Designing a Minibinder for an FHA Domain

An asparagine in a surface loop lies at the heart of the site studied here, on an FHA domain-containing protein from Atopobiaceae. Nothing described below has been made or assayed: structures and binding outcomes are all predictions.

Target sequence: MLIDRQSGRTYTASAPRTVIGRERTPGGVVLHDPNVSRSHAELSHDGQGWRIRDLNSTNGTLVNDVDVDECPLRDGDLITLGLTNLEFREN

Starting binder, 73 residues: MPKEMTITLDRGGRKRTLVLSSGLSEEEARRQVEDFFRKNGVTRDAESLIDHFVRRLMRIRKKELEFVIPLPQ

Backbone model:
């Protein structure tokens, strides 16, 4: 689950893959932030845990204020895409 | 090559752009963004946006970052 820290709005990530971006995709998360790329990042679950991967976005993907290409996610991690801040929650 | 961040304020199609170089100090970067926001009447969430942009510039890895802030008319 992803929680927008400013609005409190929530989004559900679906295994095995969820794309996050401005563009609507099947099973994806749509953010209404012009600073988010159309296909910005991808959440994936490999049976053992969640990972996030930047999809060559314009403004990059931050996890806990660190610019990442790909990294594992843990409960409570803060994800920044554009000017949108999302808290990652496993449950 | 120098890395750059652009911040564009978009008020109903009227655009104002600030370009920040990675060579700026944190203090200089903060001052430029603060002045830019003040000159253009940016008040909603201004402090948090300034903090975000300054932090992104100080840690910039990409050659260019491009931000747009839509403003009400």
């Amino acid at each position: 689950m992803l929680i927008d820290r400013q609005s409190g709005r929530t989004y559900t990530a679906s295994a095995p893959r969820t794309v996050i971006g401005r563009e609507r995709t099947p099973g994806g998360v749509v953010l209404h932030d012009p600073n988010v790329s159309r296909s910005h990042a991808e959440l994936s679950h490999d049976g053992q845990g969640w990972r996030i991967r930047d999809l060559n976005s314009t403004n990059g993907t931050l996890v806990n204020d660190v610019d990442v290409d790909e990294c594992p996610l843990r409960d409570g991690d803060l994800i920044t895409l554009g000017l949108t801040n999302l808290e990652f929650r496993e449950n | 090559m120098p890395k750059e961040m652009t911040i564009t304020l978009d008020r109903g199609g009227r655009k104002r752009t600030l370009v920040l170089s990675s060579g700026l100090s944190e203090e200089e970067a903060r001052r430029q963004v603060e002045d830019f926001f003040r000159k253009n009447g940016v008040t909603r969430d201004a402090e948090s946006l300034i903090d975000h942009f300054v932090r992104r510039l100080m840690r910039i890895r990409k050659k260019e970052l491009e931000f747009v802030i839509p403003l009400p008319q």

That asparagine, target Asn59, meets both the binder's second helix and its third strand. Nearby on the target are hydrophobic Pro34, Leu62 and Leu83, and acidic Asp65, Asp67 and Asp69. Each variant carries script-chosen replacements in the binder and is compared with the incumbent, the best design so far.

1. Problem: What follows from M1G at the amino terminus and P70L in strand 3? Solution: The variant is more likely to bind, by the model, and becomes the incumbent. Leu70 rests against target Pro34, as proline did, and binder Val68 now joins it. Position 1 makes no lasting contact either way. A better hydrophobic fit is plausible, though neither replacement is isolated.

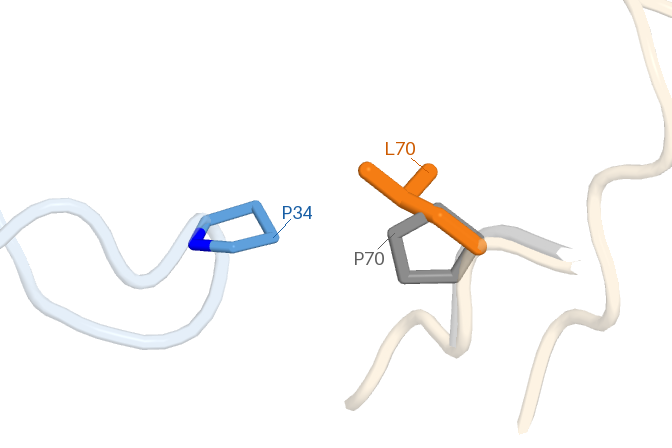
P70L beside target Pro34, with the old side chain gray, the new one orange and target residues blue. Dashes in these pictures mark polar contacts in a single prediction; the text goes by what most predictions agree on, which may be fewer bonds.

2. Problem: How does the binder fare with K62Q, in the loop before strand 3, and F67M, in that strand? Solution: The pair is predicted to be strongly deleterious, and no reliable complex emerges. Lys62 hydrogen-bonds to the backbone of target Ser57, while Phe67 nestles among target Asn35, Asn59, Gly82 and Leu83. Losing either the charged amine or the flat ring could be responsible.

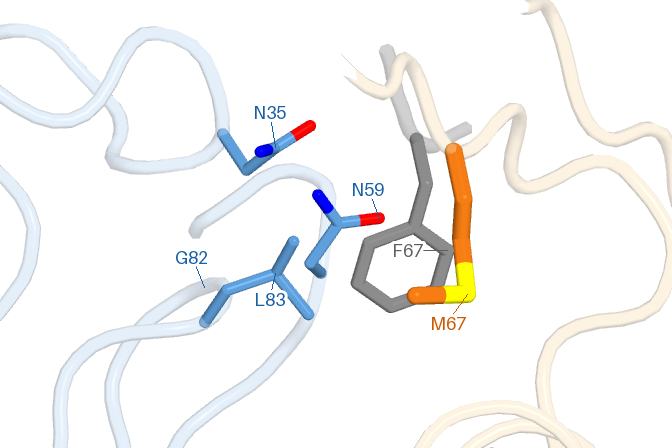
F67M, overlaid on the incumbent's pose, near target Asn35, Asn59, Gly82 and Leu83.

3. Problem: What about D51P and H52F, neighbors in helix 2? Solution: These replacements are predicted to be beneficial and are carried forward. His52 touched target Leu83; the more hydrophobic Phe52 also covers target Thr80, and binder Arg56 gains a salt bridge to target Asp67. Position 51 has no persistent contact, although proline could contribute by reshaping the helix.

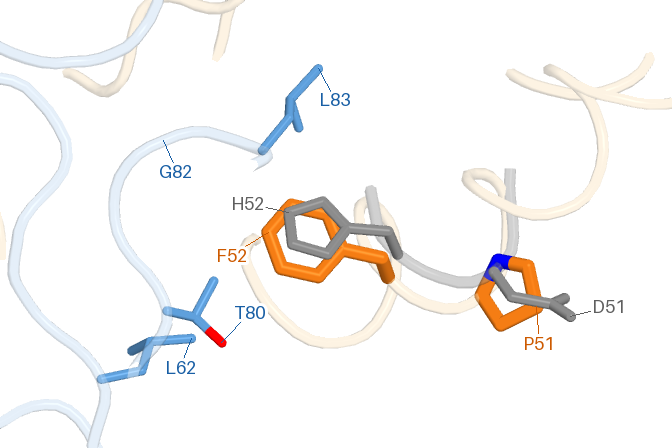
H52F and D51P with target Leu62, Thr80, Gly82 and Leu83.

4. Problem: What happens with G41R in a loop and E66R in strand 3? Solution: By the model, this variant is more likely to bind, and it takes over as incumbent. Arg66 keeps the backbone hydrogen bond to target Asn59 but gives up glutamate's contact with target Thr58. Position 41 never settles against the target. Added positive charge may suit the acidic site, but the contacts do not explain the gain.

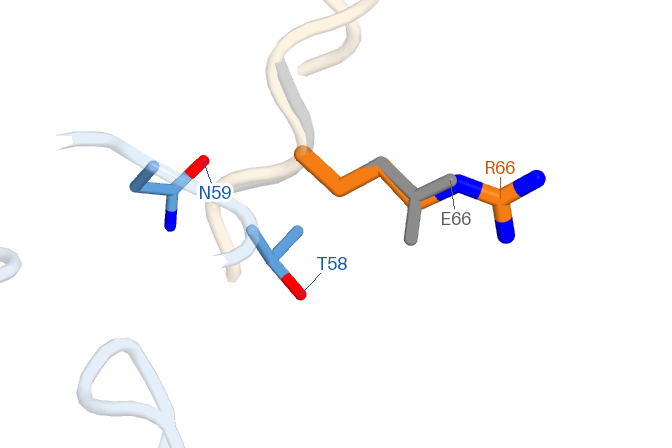
E66R beside target Thr58 and Asn59.

5. Problem: How do R61I in the loop and V68I in strand 3 compare? Solution: The variant is far less likely to bind, by the model, and cannot be placed with confidence. Arg61 hydrogen-bonds to the backbone of target Asp67 and pairs with target Asp69, which isoleucine's side chain cannot do. Binder Val68 sits against target Pro34, where extra bulk might also matter.

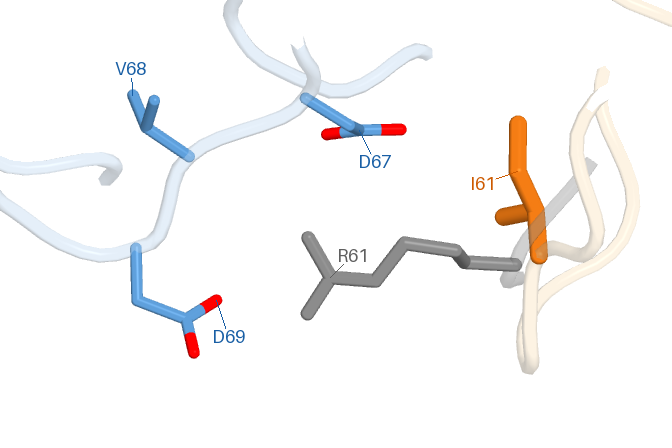
R61I, overlaid on the incumbent's pose, near target Asp67, Val68 and Asp69.

6. Problem: What do F67L and L70M do to strand 3? Solution: They are predicted to be highly deleterious, leaving the binding geometry uncertain. Leucine is hydrophobic but lacks the broad face that Phe67 lays between target Asn35 and Leu83. Methionine also changes the side chain covering target Pro34, so the blame cannot be assigned.

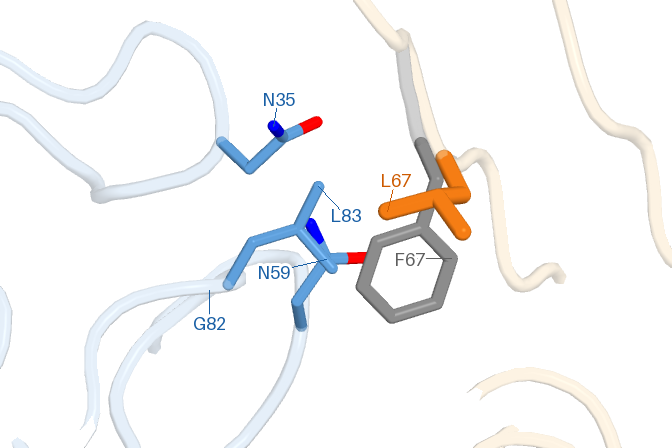
F67L, overlaid on the incumbent's pose, near target Asn35, Asn59, Gly82 and Leu83.

7. Problem: Suppose the loop takes K62L and strand 3 takes L65R? Solution: The model makes binding much less likely and finds no dependable arrangement. Lys62 lies along target Thr58 and Gly60 and bonds to the backbone of target Ser57; leucine has no side-chain donor for that bond. Arginine meanwhile puts a charge where Leu65 leans on target Asn59.

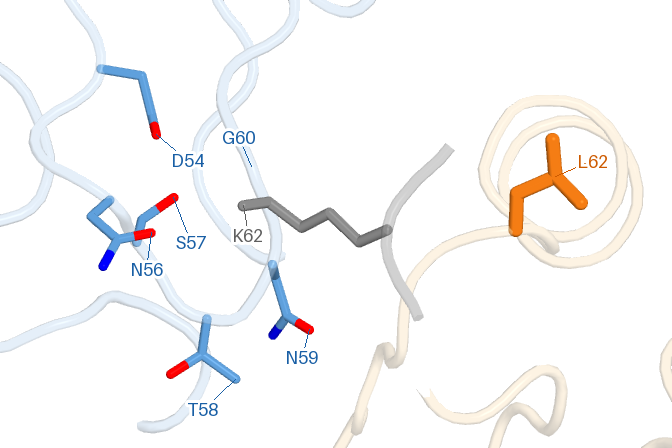
K62L, overlaid on the incumbent's pose, near target Ser57, Thr58 and Gly60.

8. Problem: What comes of R61K with R66E, which restores the starting glutamate? Solution: The pair is predicted to be neutral, so the incumbent stays. Lys61 still touches target Asp67 but loses the hydrogen bond there and the salt bridge to target Asp69. Glu66 regains target Thr58 and retains its backbone bond to target Asn59. Neither arginine seems essential, unless the effects cancel.

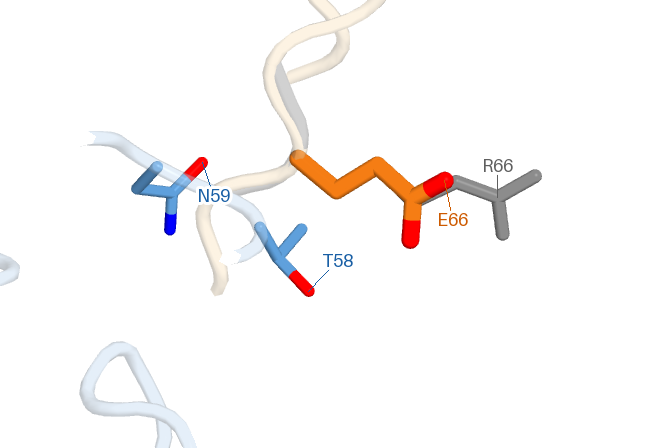
R66E beside target Thr58 and Asn59.

9. Problem: What is the effect of R56I in helix 2 and R66Q in strand 3? Solution: A large deleterious effect is predicted, with no trustworthy pose. Arg56 bonds to the backbone of target Asn59, lies against target Leu62 and pairs with target Asp67. Isoleucine cannot supply those polar interactions. It is the likelier culprit, since position 66 bonds through its backbone.

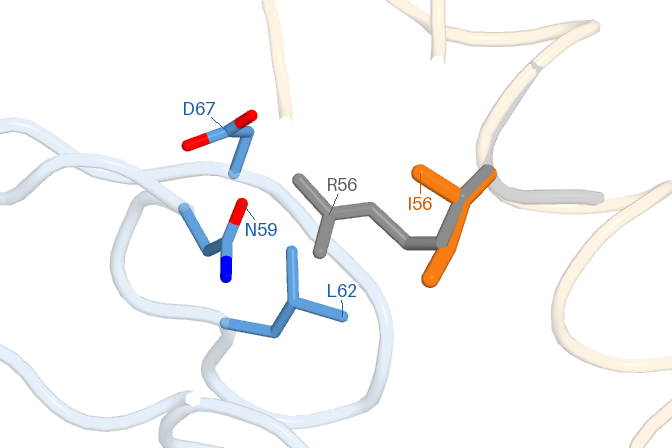
R56I, overlaid on the incumbent's pose, near target Asn59, Leu62 and Asp67.

10. Problem: And if R56I is paired with L65N in strand 3? Solution: This variant too is far less likely to bind, by the model, and has no settled placement. Both original side chains contact target Asn59, and asparagine offers less nonpolar surface than Leu65. The recurrence points toward Arg56 without isolating it.

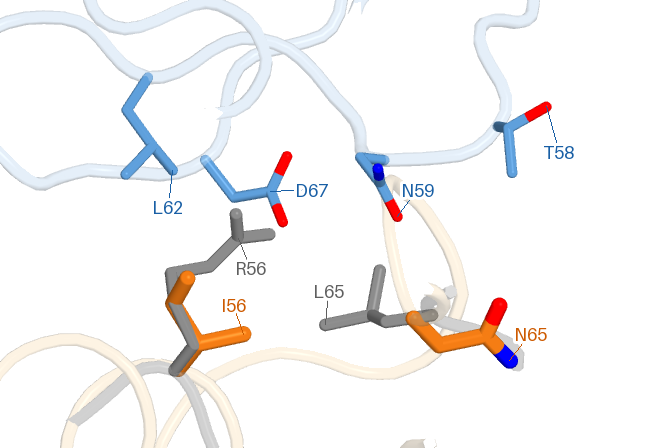
R56I and L65N, overlaid on the incumbent's pose, near target Asn59, Leu62 and Asp67.

11. Problem: How does strand 3 respond to R66A and F67E? Solution: The predicted result is severely deleterious, and the complex is poorly defined. Alanine could in principle keep the backbone bond to target Asn59. Glutamate, however, puts a charge where the ring met target Gly82 and Leu83, and burying it would probably be costly.

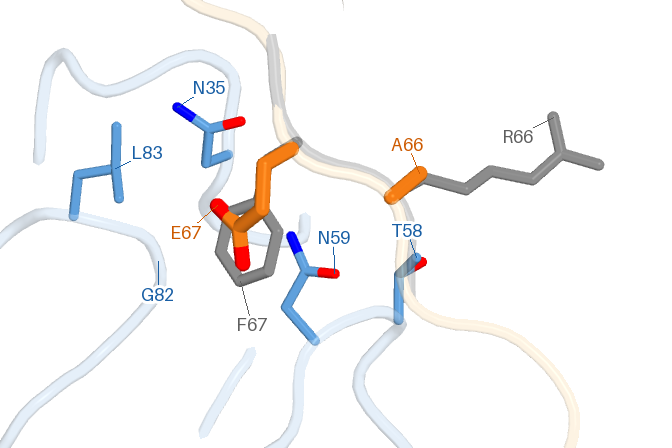
F67E and R66A, overlaid on the incumbent's pose, near target Asn59, Gly82 and Leu83.

12. Problem: What does F67L do alongside E64T, also in strand 3? Solution: Binding is much less likely, by the model. Here a pose survives: Leu67 keeps target Asn35 and Asn59 but no longer reaches target Gly82 or Leu83. Position 64 only grazes target Thr58 before and after, which suggests that the missing ring is the main cost.

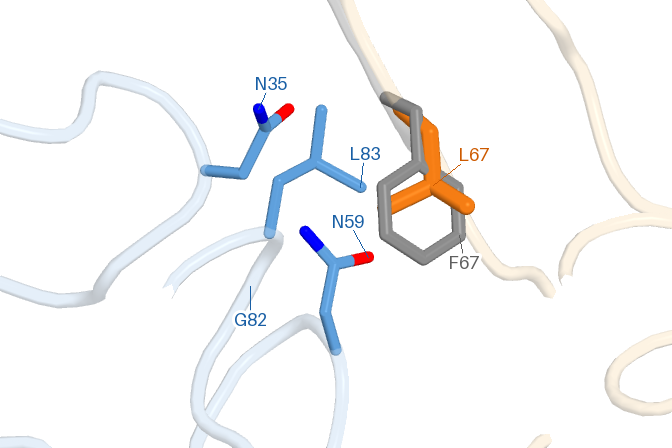
F67L with target Asn35, Asn59, Gly82 and Leu83.

13. Problem: Where do L65K and F67I leave this strand? Solution: They are predicted to be very deleterious, yielding no credible complex. Lysine brings charge to the leucine's place against target Asn59. Isoleucine may be too short and branched to span target Asn35 to Leu83 as Phe67 does.

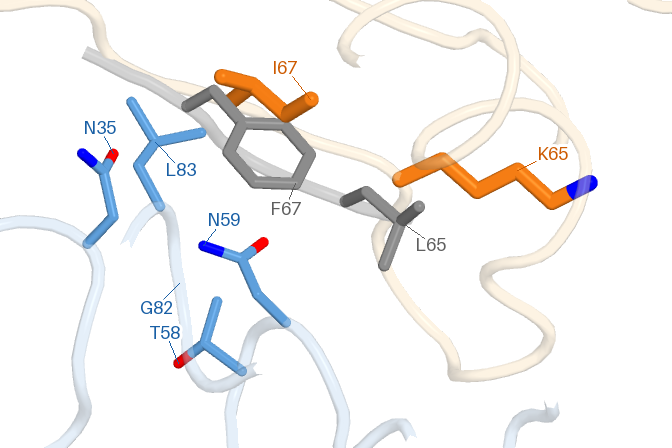
F67I and L65K, overlaid on the incumbent's pose, near target Asn35, Asn59 and Leu83.

14. Problem: What results from F52Q in helix 2 and R61Y in the loop? Solution: By the model, the variant is far less likely to bind, and its position is unresolved. Glutamine removes the ring covering target Thr80 and Leu83, while tyrosine removes the positive charge beside target Asp67 and Asp69. Either loss could matter.

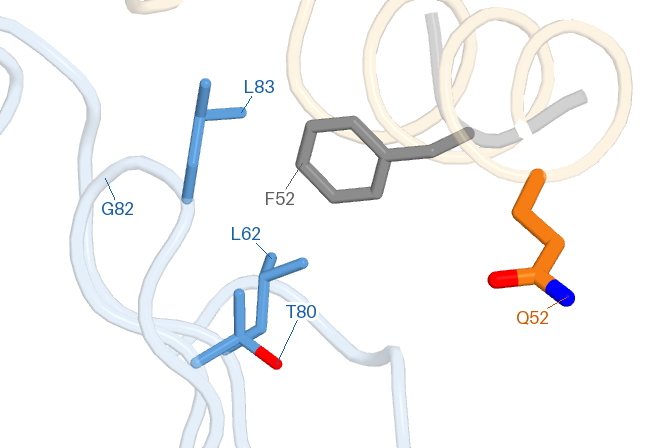
F52Q, overlaid on the incumbent's pose, near target Thr80 and Leu83.

15. Problem: How do F52L in helix 2 and L70I in strand 3 perform? Solution: The pair is predicted to be deleterious. Leu52 loses target Thr80 and only brushes target Leu83, and Ile70 scarcely reaches target Pro34. Binder Arg56 also loses its salt bridge to target Asp67, and binder Phe67 its contact with target Gly82. Shape appears to count as well as hydrophobicity.

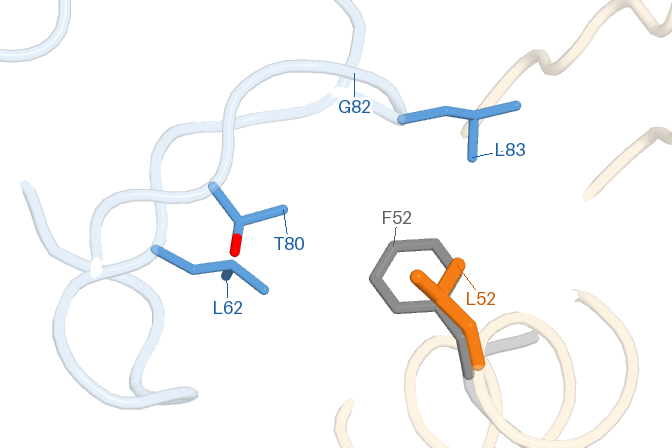
F52L with target Leu62, Thr80, Gly82 and Leu83.

16. Problem: What of F67G and V68N, adjacent in strand 3? Solution: A strongly deleterious outcome is predicted, without a convincing pose. Glycine removes the ring and may loosen the strand. Asparagine puts a polar group where binder Val68 touches target Pro34, beside its backbone hydrogen bond to target Asn35.

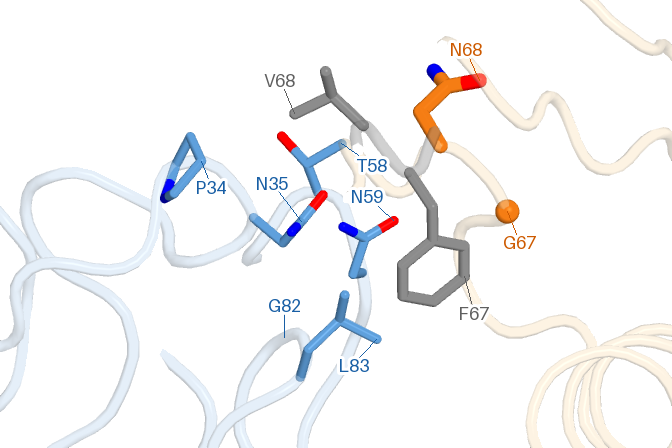
F67G and V68N, overlaid on the incumbent's pose, near target Pro34, Asn35 and Leu83.

17. Problem: What if those positions take F67Y and V68A? Solution: The model finds this variant about as likely to bind, and the incumbent remains. Tyr67 preserves phenylalanine's contacts, supporting a preference for an aromatic ring. Ala68 loses target Pro34 but keeps the backbone bond to target Asn35. Binder Phe52 gains target Leu62, while binder Arg61 loses its salt bridge to target Asp69.

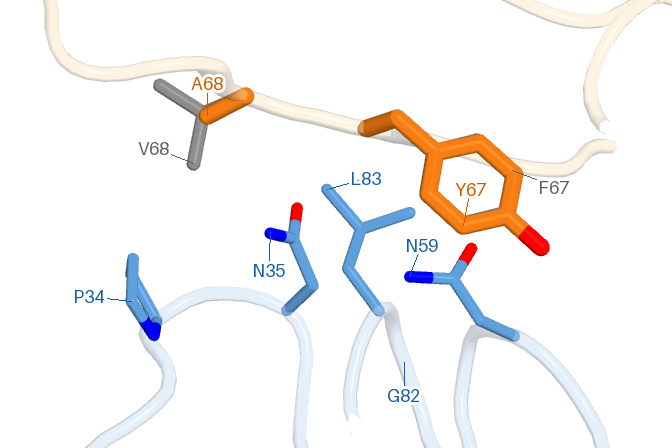
F67Y and V68A with target Pro34, Asn35, Asn59, Gly82 and Leu83.

18. Problem: What follows from R59K in helix 2 and K62V in the loop? Solution: The variant is much less likely to bind, by the model, and no firm arrangement is found. Binder Arg59 hydrogen-bonds to the backbone of target Asp65, which the shorter lysine may miss. Valine cannot reproduce the bond from binder Lys62 to target Ser57.

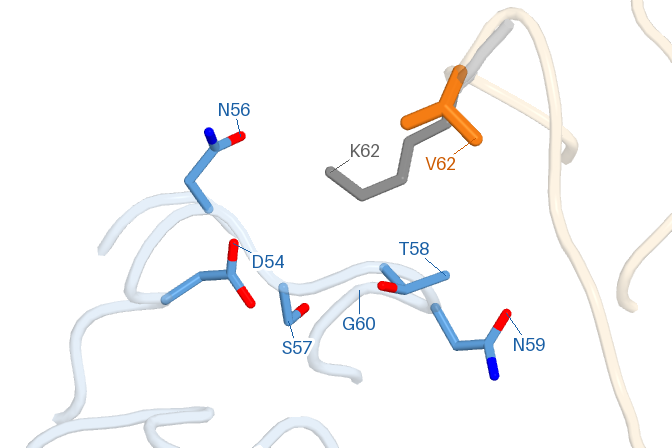
K62V, overlaid on the incumbent's pose, near target Ser57, Thr58 and Gly60.

19. Problem: How do E64K and R66K, both in strand 3, compare? Solution: They are predicted to be neutral and are not kept. Lys64 skims target Thr58, as glutamate did. Lys66 adds contact with that threonine and maintains the backbone bond to target Asn59. Both positions seem to accept either charge.

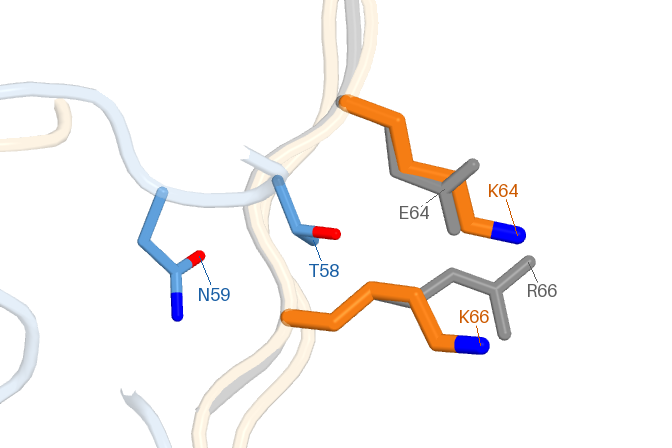
R66K and E64K beside target Thr58 and Asn59.

The best design is variant 4, carrying M1G, G41R, D51P, H52F, E66R and P70L. It is far more likely to bind than the starting design, by the model, and its interface is predicted with confidence.

Final sequence: GPKEMTITLDRGGRKRTLVLSSGLSEEEARRQVEDFFRKNRVTRDAESLIPFFVRRLMRIRKKELRFVILLPQ

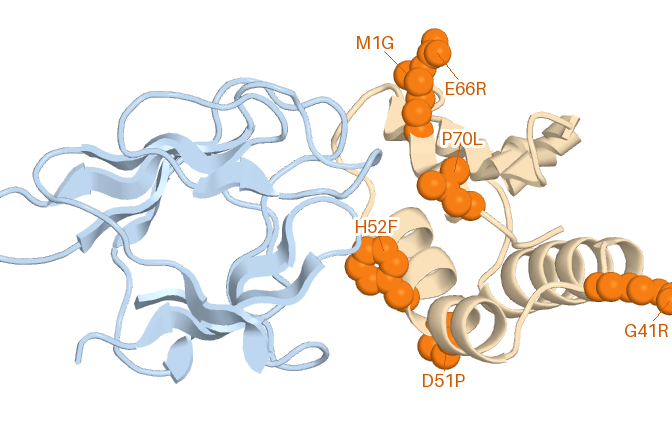
The final complex, with the target pale blue, the binder pale orange and side chains changed from the start as orange spheres.

The predictions favor a binder strand whose backbone bonds to target Asn59 and Asn35 from positions 66 and 68. They favor phenylalanine or tyrosine at binder position 67, reaching target Gly82 and Leu83, and phenylalanine at 52 over target Thr80 and Leu83, with binder Phe53 alongside. Binder Leu65 and Leu70 supply nonpolar contact with target Asn59 and Pro34, respectively.

Along the target's polar loops, they favor keeping binder Arg56, Arg59 and Lys62, with arginine or lysine at 61. Binder positions 64 and 66 tolerate either charge, and 68 accepts valine or alanine. They disfavor non-aromatic residues at 67, leucine or glutamine at 52, polar residues at 65, and uncharged residues at 56, 61 or 62. Because every variant changes a pair of residues, each preference remains an inference.